The target is the pyrin domain of bovine NACHT, LRR and PYD domains-containing protein 5, a small helical fold. The binder is a helical miniprotein of 78 residues.

Target sequence: MREAKIAPLSNYGLQWCFEQLGKEEFQTFKALLKEHASESAACSFPLVQVDRADAESLASLLHEHCRASLAWKTSTDIFEKMSLSALSEMARDEMKK

Starting binder: QSALERQIILRQELMSMVLKSDKSNAEMLKEVIEKIKASGAAEASKELIEAAKGAPDNQRLAVIIYKEQKELEAELAQ

A model of the two together, with the target as the first chain:
Amino acid sequence: MREAKIAPLSNYGLQWCFEQLGKEEFQTFKALLKEHASESAACSFPLVQVDRADAESLASLLHEHCRASLAWKTSTDIFEKMSLSALSEMARDEMKK
Amino acid sequence: QSALERQIILRQELMSMVLKSDKSNAEMLKEVIEKIKASGAAEASKELIEAAKGAPDNQRLAVIIYKEQKELEAELAQ
């Protein structure tokens, strides 16, 4: 009853975060995501699908191929590298949920 | 839709506007205030307006809006 009935109307999932990126920023995020995957041995998602993904698809890929906390941690680190400190702070805060 | 829910939605819209923009902080602050007034929420959002005036850049402005929204969400959940 509690969370489901009064669930917040805001939706700060990874999809929402990606939707805030401009076209060039989104491509930069994808490039950094692929670089992160190649460096961390945590790479398990198909790179062709990353290249083609829109915000919704990319969020789905991350959730499908990573545990939720890892998906948020990875996104937080990438936002930080892009100097998008607001998105980085929001992602870090959402990870605590 | 309750008044609290409308305030939450407004803040989400404001964050998106701020995060997507490449405008200066001063211009962005003006637009945030104008959108609040156009939504009929100036009285309900006066604390946000005052806090937003203290933001030194658009990244901090977005965080201020986000944090006030989270406070409203906590209030809604009680």
């Amino acid at each position: 009853m509690r969370e489901a009935k009064i669930a917040p109307l805001s939706n700060y999932g990874l999809q929402w975060c990606f939707e805030q990126l401009g076209k060039e920023e989104f491509q930069t995020f994808k490039a950094l995501l692929k670089e992160h995957a190649s460096e961390s041995a945590a790479c398990s998602f198909p790179l062709v699908q990353v290249d083609r993904a829109d915000a919704e698809s990319l969020a789905s890929l991350l959730h499908e191929h990573c545990r939720a906390s890892l998906a948020w941690k990875t996104s937080t680190d990438i936002f930080e590298k892009m100097s998008l400190s607001a998105l980085s702070e929001m992602a870090r805060d959402e990870m605590k949920k | 839709q309750s008044a609290l829910e409308r305030q939450i939605i407004l803040r989400q819209e404001l964050m998106s506007m701020v995060l997507k923009s490449d405008k200066s902080n001063a211009e962005m602050l003006k637009e945030v205030i104008e959108k609040i007034k156009a939504s009929g929420a100036a009285e309900a959002s006066k604390e946000l307006i005052e806090a937003a005036k203290g933001a030194p850049d658009n990244q901090r402005l977005a965080v201020i809006i986000y944090k006030e929204q989270k406070e409203l969400e906590a209030e809604l959940a009680q």

The site on the target has an aromatic and nonpolar middle (Tyr12, Trp16, Ala86, Met90), bordered by polar Gln20 and Ser85 and an acidic stretch (Glu89, Asp93, Glu94). The binder meets it with helices 1 and 4. All structures and binding outcomes here are predicted by a model, not measured.

Each trial edits the template, meaning the best design so far. Below, residues belong to the binder unless identified as the target's.

## Trial 1: Ile9 to Val, Glu73 to Thr

Ile9 in helix 1 has no lasting target contact, while Glu73 in helix 4 hydrogen-bonds to target Ser10. The design ranks slightly better and becomes the template. Thr73 only grazes target Leu9. Lys70 moves its salt bridge from target Glu94 to Asp93 and no longer lies near target Lys97. Reduced charge repulsion may explain the gain, though neither edit can be credited alone.

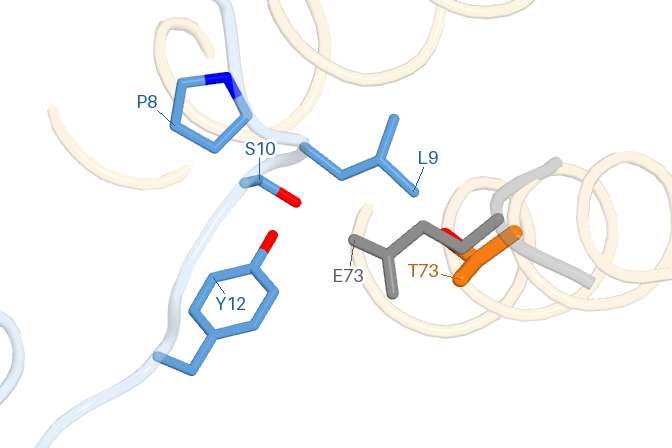
Glu73 to Thr, with the old side chain gray, the new one orange, and target Leu9, Ser10 and Tyr12 blue. In every panel, a dashed line is a polar contact in that particular model; the text follows the consensus of the predictions, so the two can differ.

## Trial 2: Gln12 to Trp, Tyr66 to Val, Lys67 to Arg

Gln12 contacts target Asn11, Tyr12 and Trp16. Tyr66 rests against target Tyr12 and Met90 and hydrogen-bonds to target Asp93, while Lys67 pairs with target Glu89. This combination ranks far worse, and the binder cannot be placed reliably. Valine has neither tyrosine's reach nor its hydroxyl, one plausible cause among several.

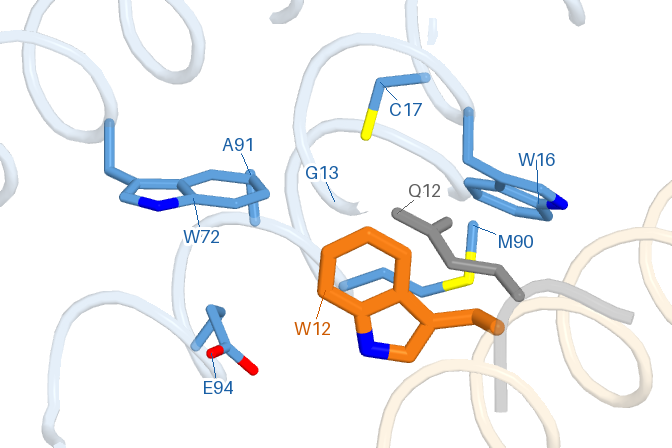
Gln12 to Trp near target Trp16, Trp72 and Met90, with the old binder overlaid on the new pose.

## Trial 3: Met15 to Leu, Leu19 to Tyr

In helix 1, Met15 touches target Tyr12, and Leu19 sits against target Trp16, Gln20 and Leu87. The result ranks far worse, leaving the binding arrangement uncertain. This patch may not accommodate a branched leucine and a bulky ring in these places.

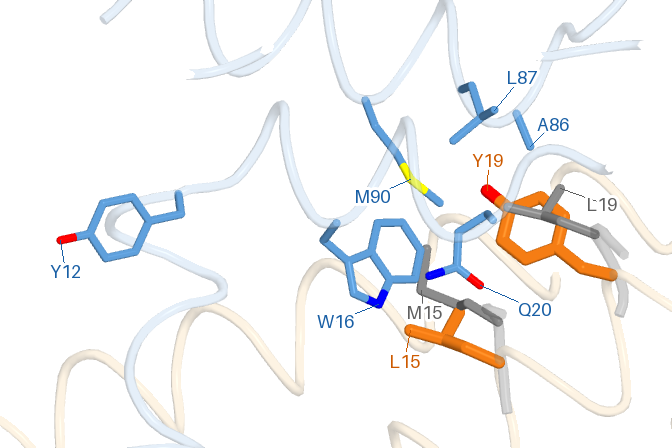
Met15 to Leu and Leu19 to Tyr, with target Tyr12, Trp16, Gln20 and Leu87.

## Trial 4: Ala3 to Glu, Val9 to Ile, Glu68 to Ser

None of the old residues consistently touches the target. The design ranks better, and all three edits carry forward. The restored Ile9 brushes target Leu9, while Glu3 and Ser68 gain no partner, so the contacts do little to explain the improvement.

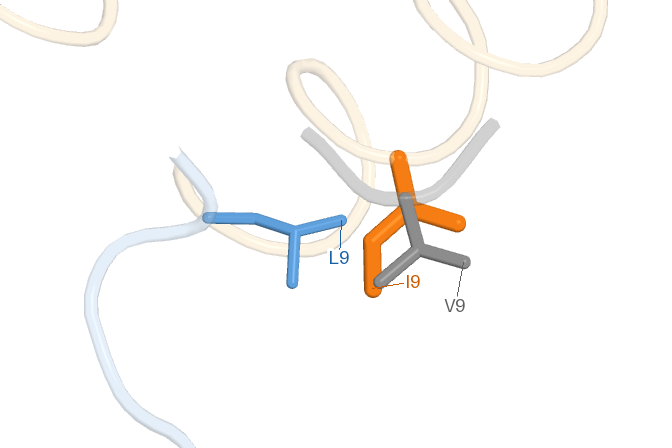
Val9 to Ile beside target Leu9.

## Trial 5: Gln59 to Met, Gln69 to Tyr

In helix 4, Gln59 hydrogen-bonds to the backbone of target Ser85 and Ala86, and Gln69 to target Tyr12. Together the edits rank far worse, with no dependable placement. Methionine cannot reproduce an amide's backbone bonds, so an anchor may be lost, although the new ring at 69 could also interfere.

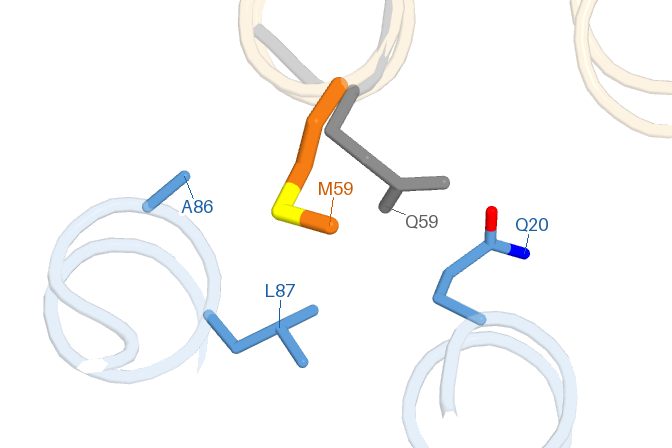
Gln59 to Met near target Gln20, Ala86 and Leu87, with the old binder overlaid on the new pose.

## Trial 6: Ile33 to Lys, Gln69 to Ala

Ile33 lies in helix 2, off the interface, while Gln69 leans on and hydrogen-bonds to target Tyr12. The variant ranks far worse. Neither new residue engages the target, and helix 1 loses contacts with target Tyr12, Trp16 and Leu87. A charge at 33 might disturb the binder's own packing, but its effect cannot be separated from shortening residue 69.

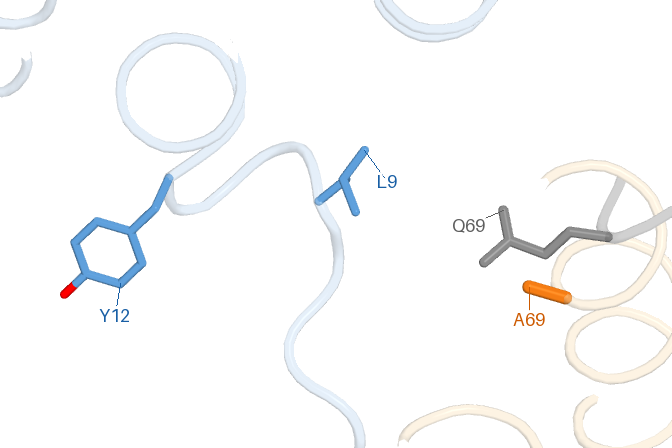
Gln69 to Ala, with target Leu9 and Tyr12.

## Trial 7: Glu5 to Asn, Met15 to Val, Leu19 to Trp

Glu5 touches target Ile6, Met15 touches target Tyr12 and Met90, and Leu19 meets target Gln20 and Leu87. Against the template, this ranks far worse. Trp19 spreads across target Trp16, Gln20, Ala86, Leu87 and Met90, but the binder shifts, and Ser16 and Lys20 let go of target Gln20. A large side chain may gain contacts at its neighbours' expense.

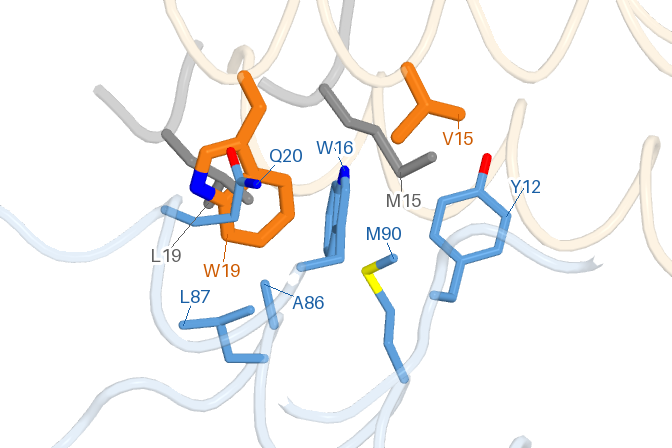
Met15 to Val and Leu19 to Trp, with target Trp16, Gln20, Leu87 and Met90.

## Trial 8: Gln12 to Tyr

Gln12 lies against target Tyr12 and Trp16. This single edit ranks slightly better and joins the template. The new tyrosine keeps both partners, and a ring plausibly suits these aromatic neighbours. Elsewhere, Arg60 and Val63 engage target Glu89, while target Tyr12 loses its packing with Met15 and Tyr66 and its hydrogen bond to Gln69.

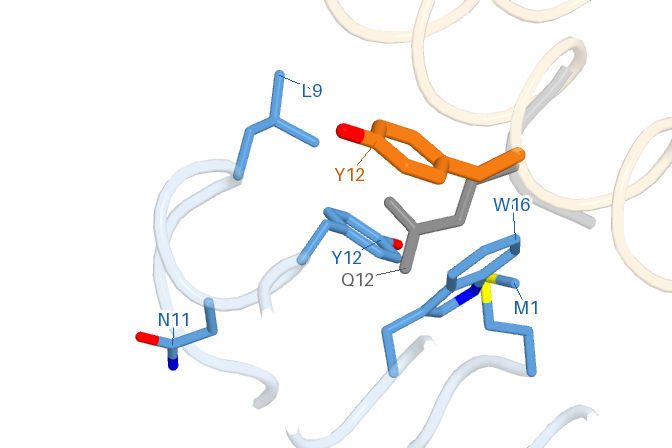
Binder Gln12 to Tyr, with target Asn11, Tyr12 and Trp16.

## Trial 9: Lys35 to Arg, Ile49 to Val, Glu75 to Lys

These residues, in helices 2, 3 and 4, have no regular target partners. The design ranks about the same, so the template stays. The replacements also remain off the interface. Arg60 and Val63 lose target Glu89, suggesting those contacts are dispensable.

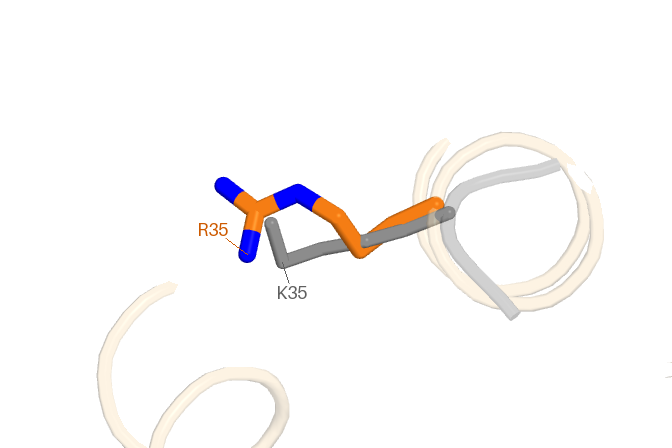
Lys35 to Arg, with no target residue close enough to draw.

## Trial 10: Ala41 to Phe

Ala41 occupies a loop away from the target. The ranking hardly moves, and the edit is not kept. Phe41 finds no target partner, so its added nonpolar surface probably goes unused.

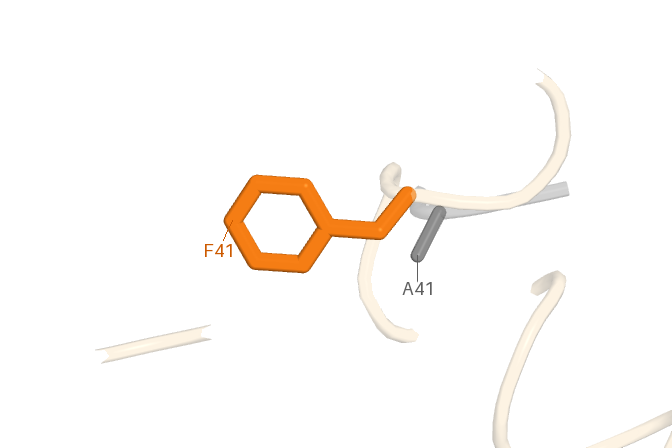
Ala41 to Phe, with no target residue nearby.

## Trial 11: Ala41 to Gly

The same loop alanine now loses its methyl group. Glycine ranks level with the template, which is retained. Gly41 makes no target contact, though Leu76 picks up target Ile6. Size seems to matter little at position 41.

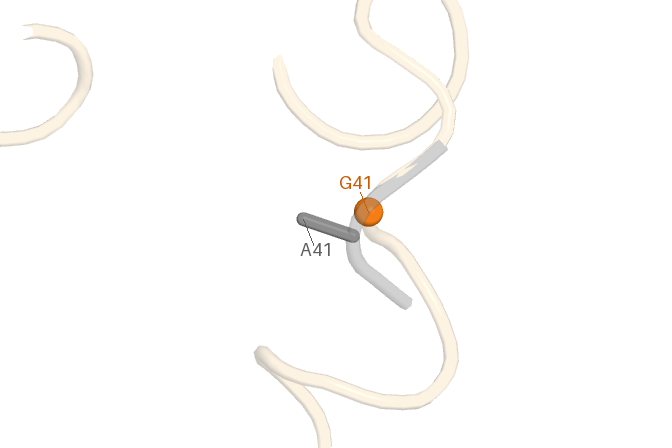
Ala41 to Gly, with no target residue in view.

## Trial 12: Val63 to Arg, Tyr66 to Glu

Val63 fits against target Ala86 and Glu89, while Tyr66 covers target Met90 and hydrogen-bonds to target Asp93. The pair ranks far worse, and no trustworthy complex emerges. Glutamate would bring negative charge to an acidic surface, and arginine may be too long for valine's space.

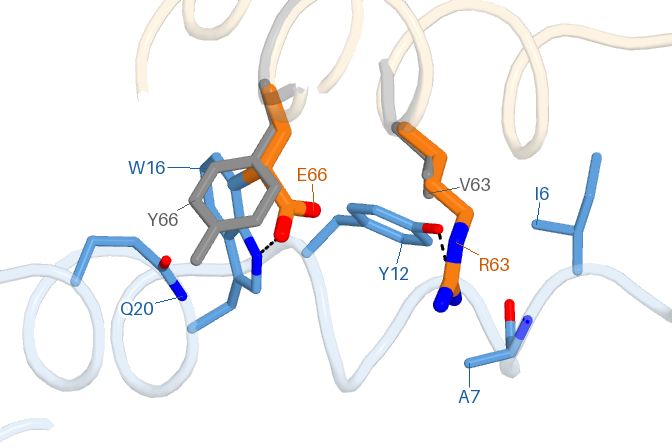
Val63 to Arg and Tyr66 to Glu near target Tyr12, Trp16 and Gln20, with the old binder overlaid on the new pose.

## Trial 13: Arg11 to Tyr, Ile33 to Glu

Neither Arg11 in helix 1 nor Ile33 in helix 2 holds a target contact. The edited binder ranks far worse. The new residues hold none either, but helix 1 gains contacts near the target's N-terminus and Leu19 loses target Leu87. Both designs with a charge at 33 fare badly, hinting that Ile33 supports the fold, though neither isolates it.

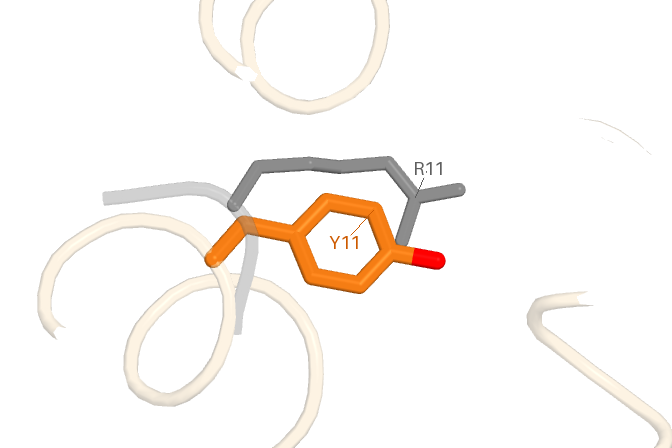
Arg11 to Tyr, with no target residue within drawing range.

## Trial 14: Lys37 to Glu

This edit reverses a charge in helix 2, outside the interface. It ranks much as the template does and is set aside. Glu37 has no target partner, and target Met90 trades contact with Met15 for binder Tyr12. Either charge appears acceptable here.

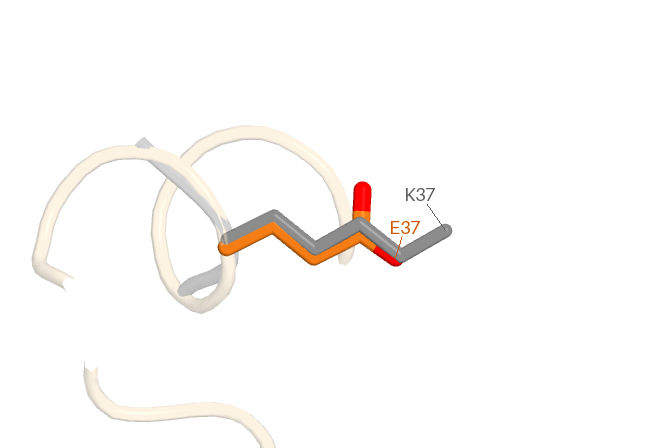
Lys37 to Glu, with no target residue nearby.

## Trial 15: Tyr12 to Trp, Tyr66 to Lys

Binder Tyr12 rests on target Tyr12 and Trp16, and Tyr66 on target Met90 and Asp93. The result ranks far worse, with the binder's position unresolved. Lysine might seem suited to an acidic patch, but it lacks the ring that covers target Met90. Tryptophan at 12 could also be responsible, since it appears only alongside an edit at 66.

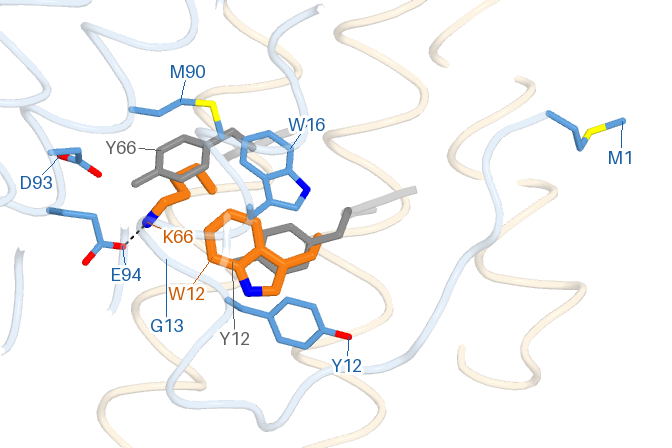
Binder Tyr12 to Trp and Tyr66 to Lys, with target Tyr12, Trp16, Met90 and Asp93.

## Trial 16: Ile9 to Lys, Leu19 to Met, Lys20 to Tyr

Ile9 skims target Leu9 and Tyr12, Leu19 meets target Trp16, Gln20 and Leu87, and Lys20 lies along target Gln20. These edits rank far worse and yield no reliable docking. Even nonpolar methionine may miss leucine's fit, though the other edits cloud that inference.

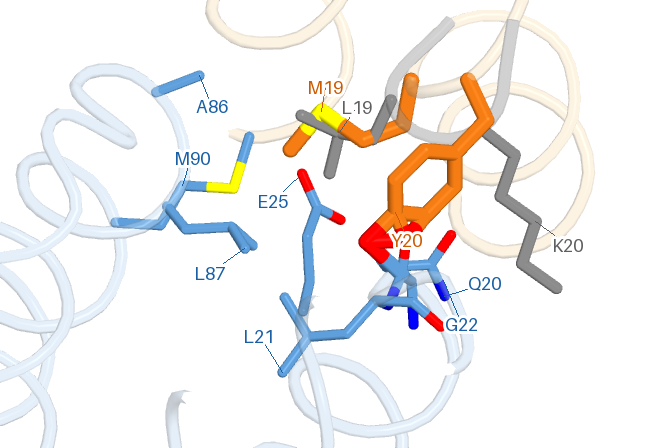
Leu19 to Met and Lys20 to Tyr, with target Gln20, Leu87 and Met90.

## Trial 17: Tyr12 to Met

Here binder Tyr12, which contacts target Tyr12 and Trp16, changes alone. The rank is essentially unchanged, and tyrosine stays. Met12 reaches the same rings, so a flexible nonpolar chain apparently serves about as well.

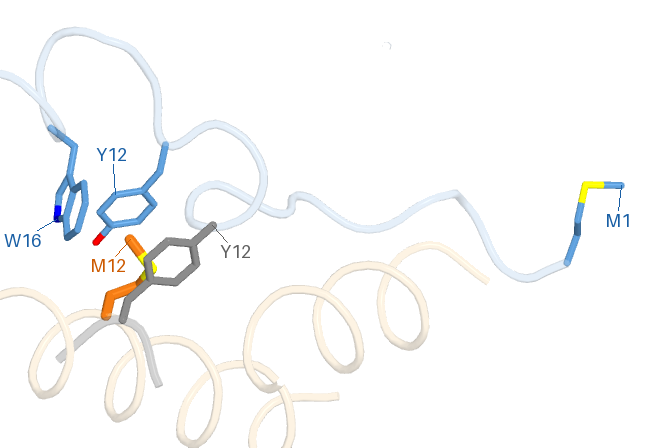
Binder Tyr12 to Met, with target Met1, Tyr12 and Trp16.

## Trial 18: Arg6 to Gln, Glu47 to Gly

Arg6 in helix 1 and Glu47 in helix 3 lack persistent target contacts. The design ranks on a par with the template and is not adopted. Neither replacement engages the target, and gains elsewhere, including a hydrogen bond from Tyr66 to target Glu94, bring no evident benefit.

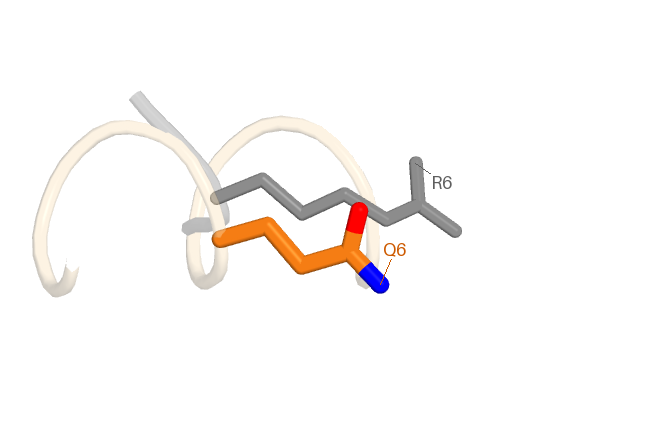
Arg6 to Gln, with no target residue close enough to show.

## Trial 19: Glu3 to Ala, Tyr12 to Gln, Lys35 to Arg

Of these, only binder Tyr12 touches the target, at its Tyr12 and Trp16. The variant ranks about the same, leaving the template in place. Gln12 keeps target Trp16 and hydrogen-bonds to the backbone of target Asn11, while Met15 and Tyr66 regain target Tyr12. These contacts may compensate for the missing ring.

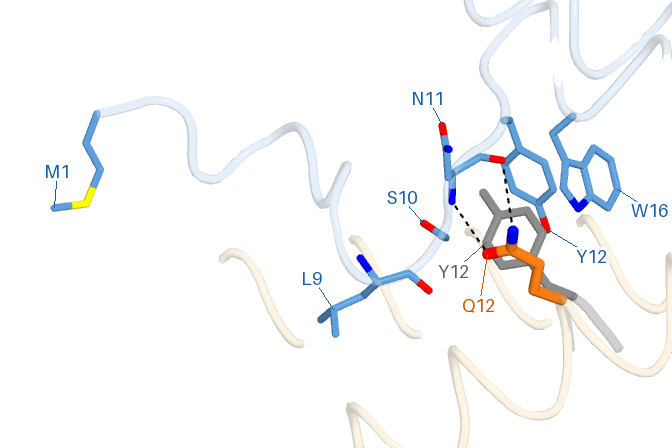
Binder Tyr12 to Gln, with target Ser10, Asn11, Tyr12 and Trp16.

## The resulting design

The best design comes from trial 8 and carries Ala3 to Glu, Gln12 to Tyr, Glu68 to Ser and Glu73 to Thr. It ranks far better than the start, and its interface is predicted with moderate confidence.

Final binder: QSELERQIILRYELMSMVLKSDKSNAEMLKEVIEKIKASGAAEASKELIEAAKGAPDNQRLAVIIYKSQKELTAELAQ

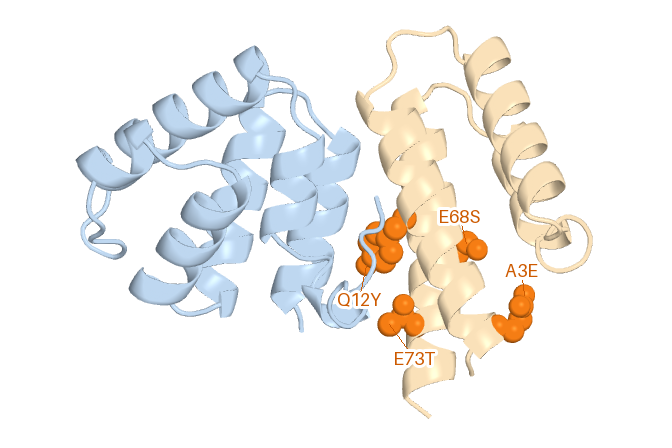
The final complex, with the target pale blue, the binder pale orange and side chains that differ from the start as orange spheres.

## What this target wants

On helix 1, the predictions favor a side chain at 12 that can lie against target Trp16: tyrosine has a slight edge over glutamine in isolation, and methionine is comparable. They also favor keeping nonpolar Met15 and Leu19 over target Trp16, Leu87 and Met90, with Ser16 hydrogen-bonding to target Gln20.

On helix 4, they favor the Gln59 amide at the backbone of target Ser85 and Ala86, compact Val63 against target Ala86, and Tyr66 offering its ring to target Met90 and its hydroxyl to target Asp93. Lys70 adds a complementary positive charge there.

Positions 37 and 41 tolerate the changes tried. The edits to avoid, with the caveat that each came in combination, are replacing Leu19 or Tyr66, putting branched side chains at 15, removing the amide at 59, and introducing charge at 33 or 63.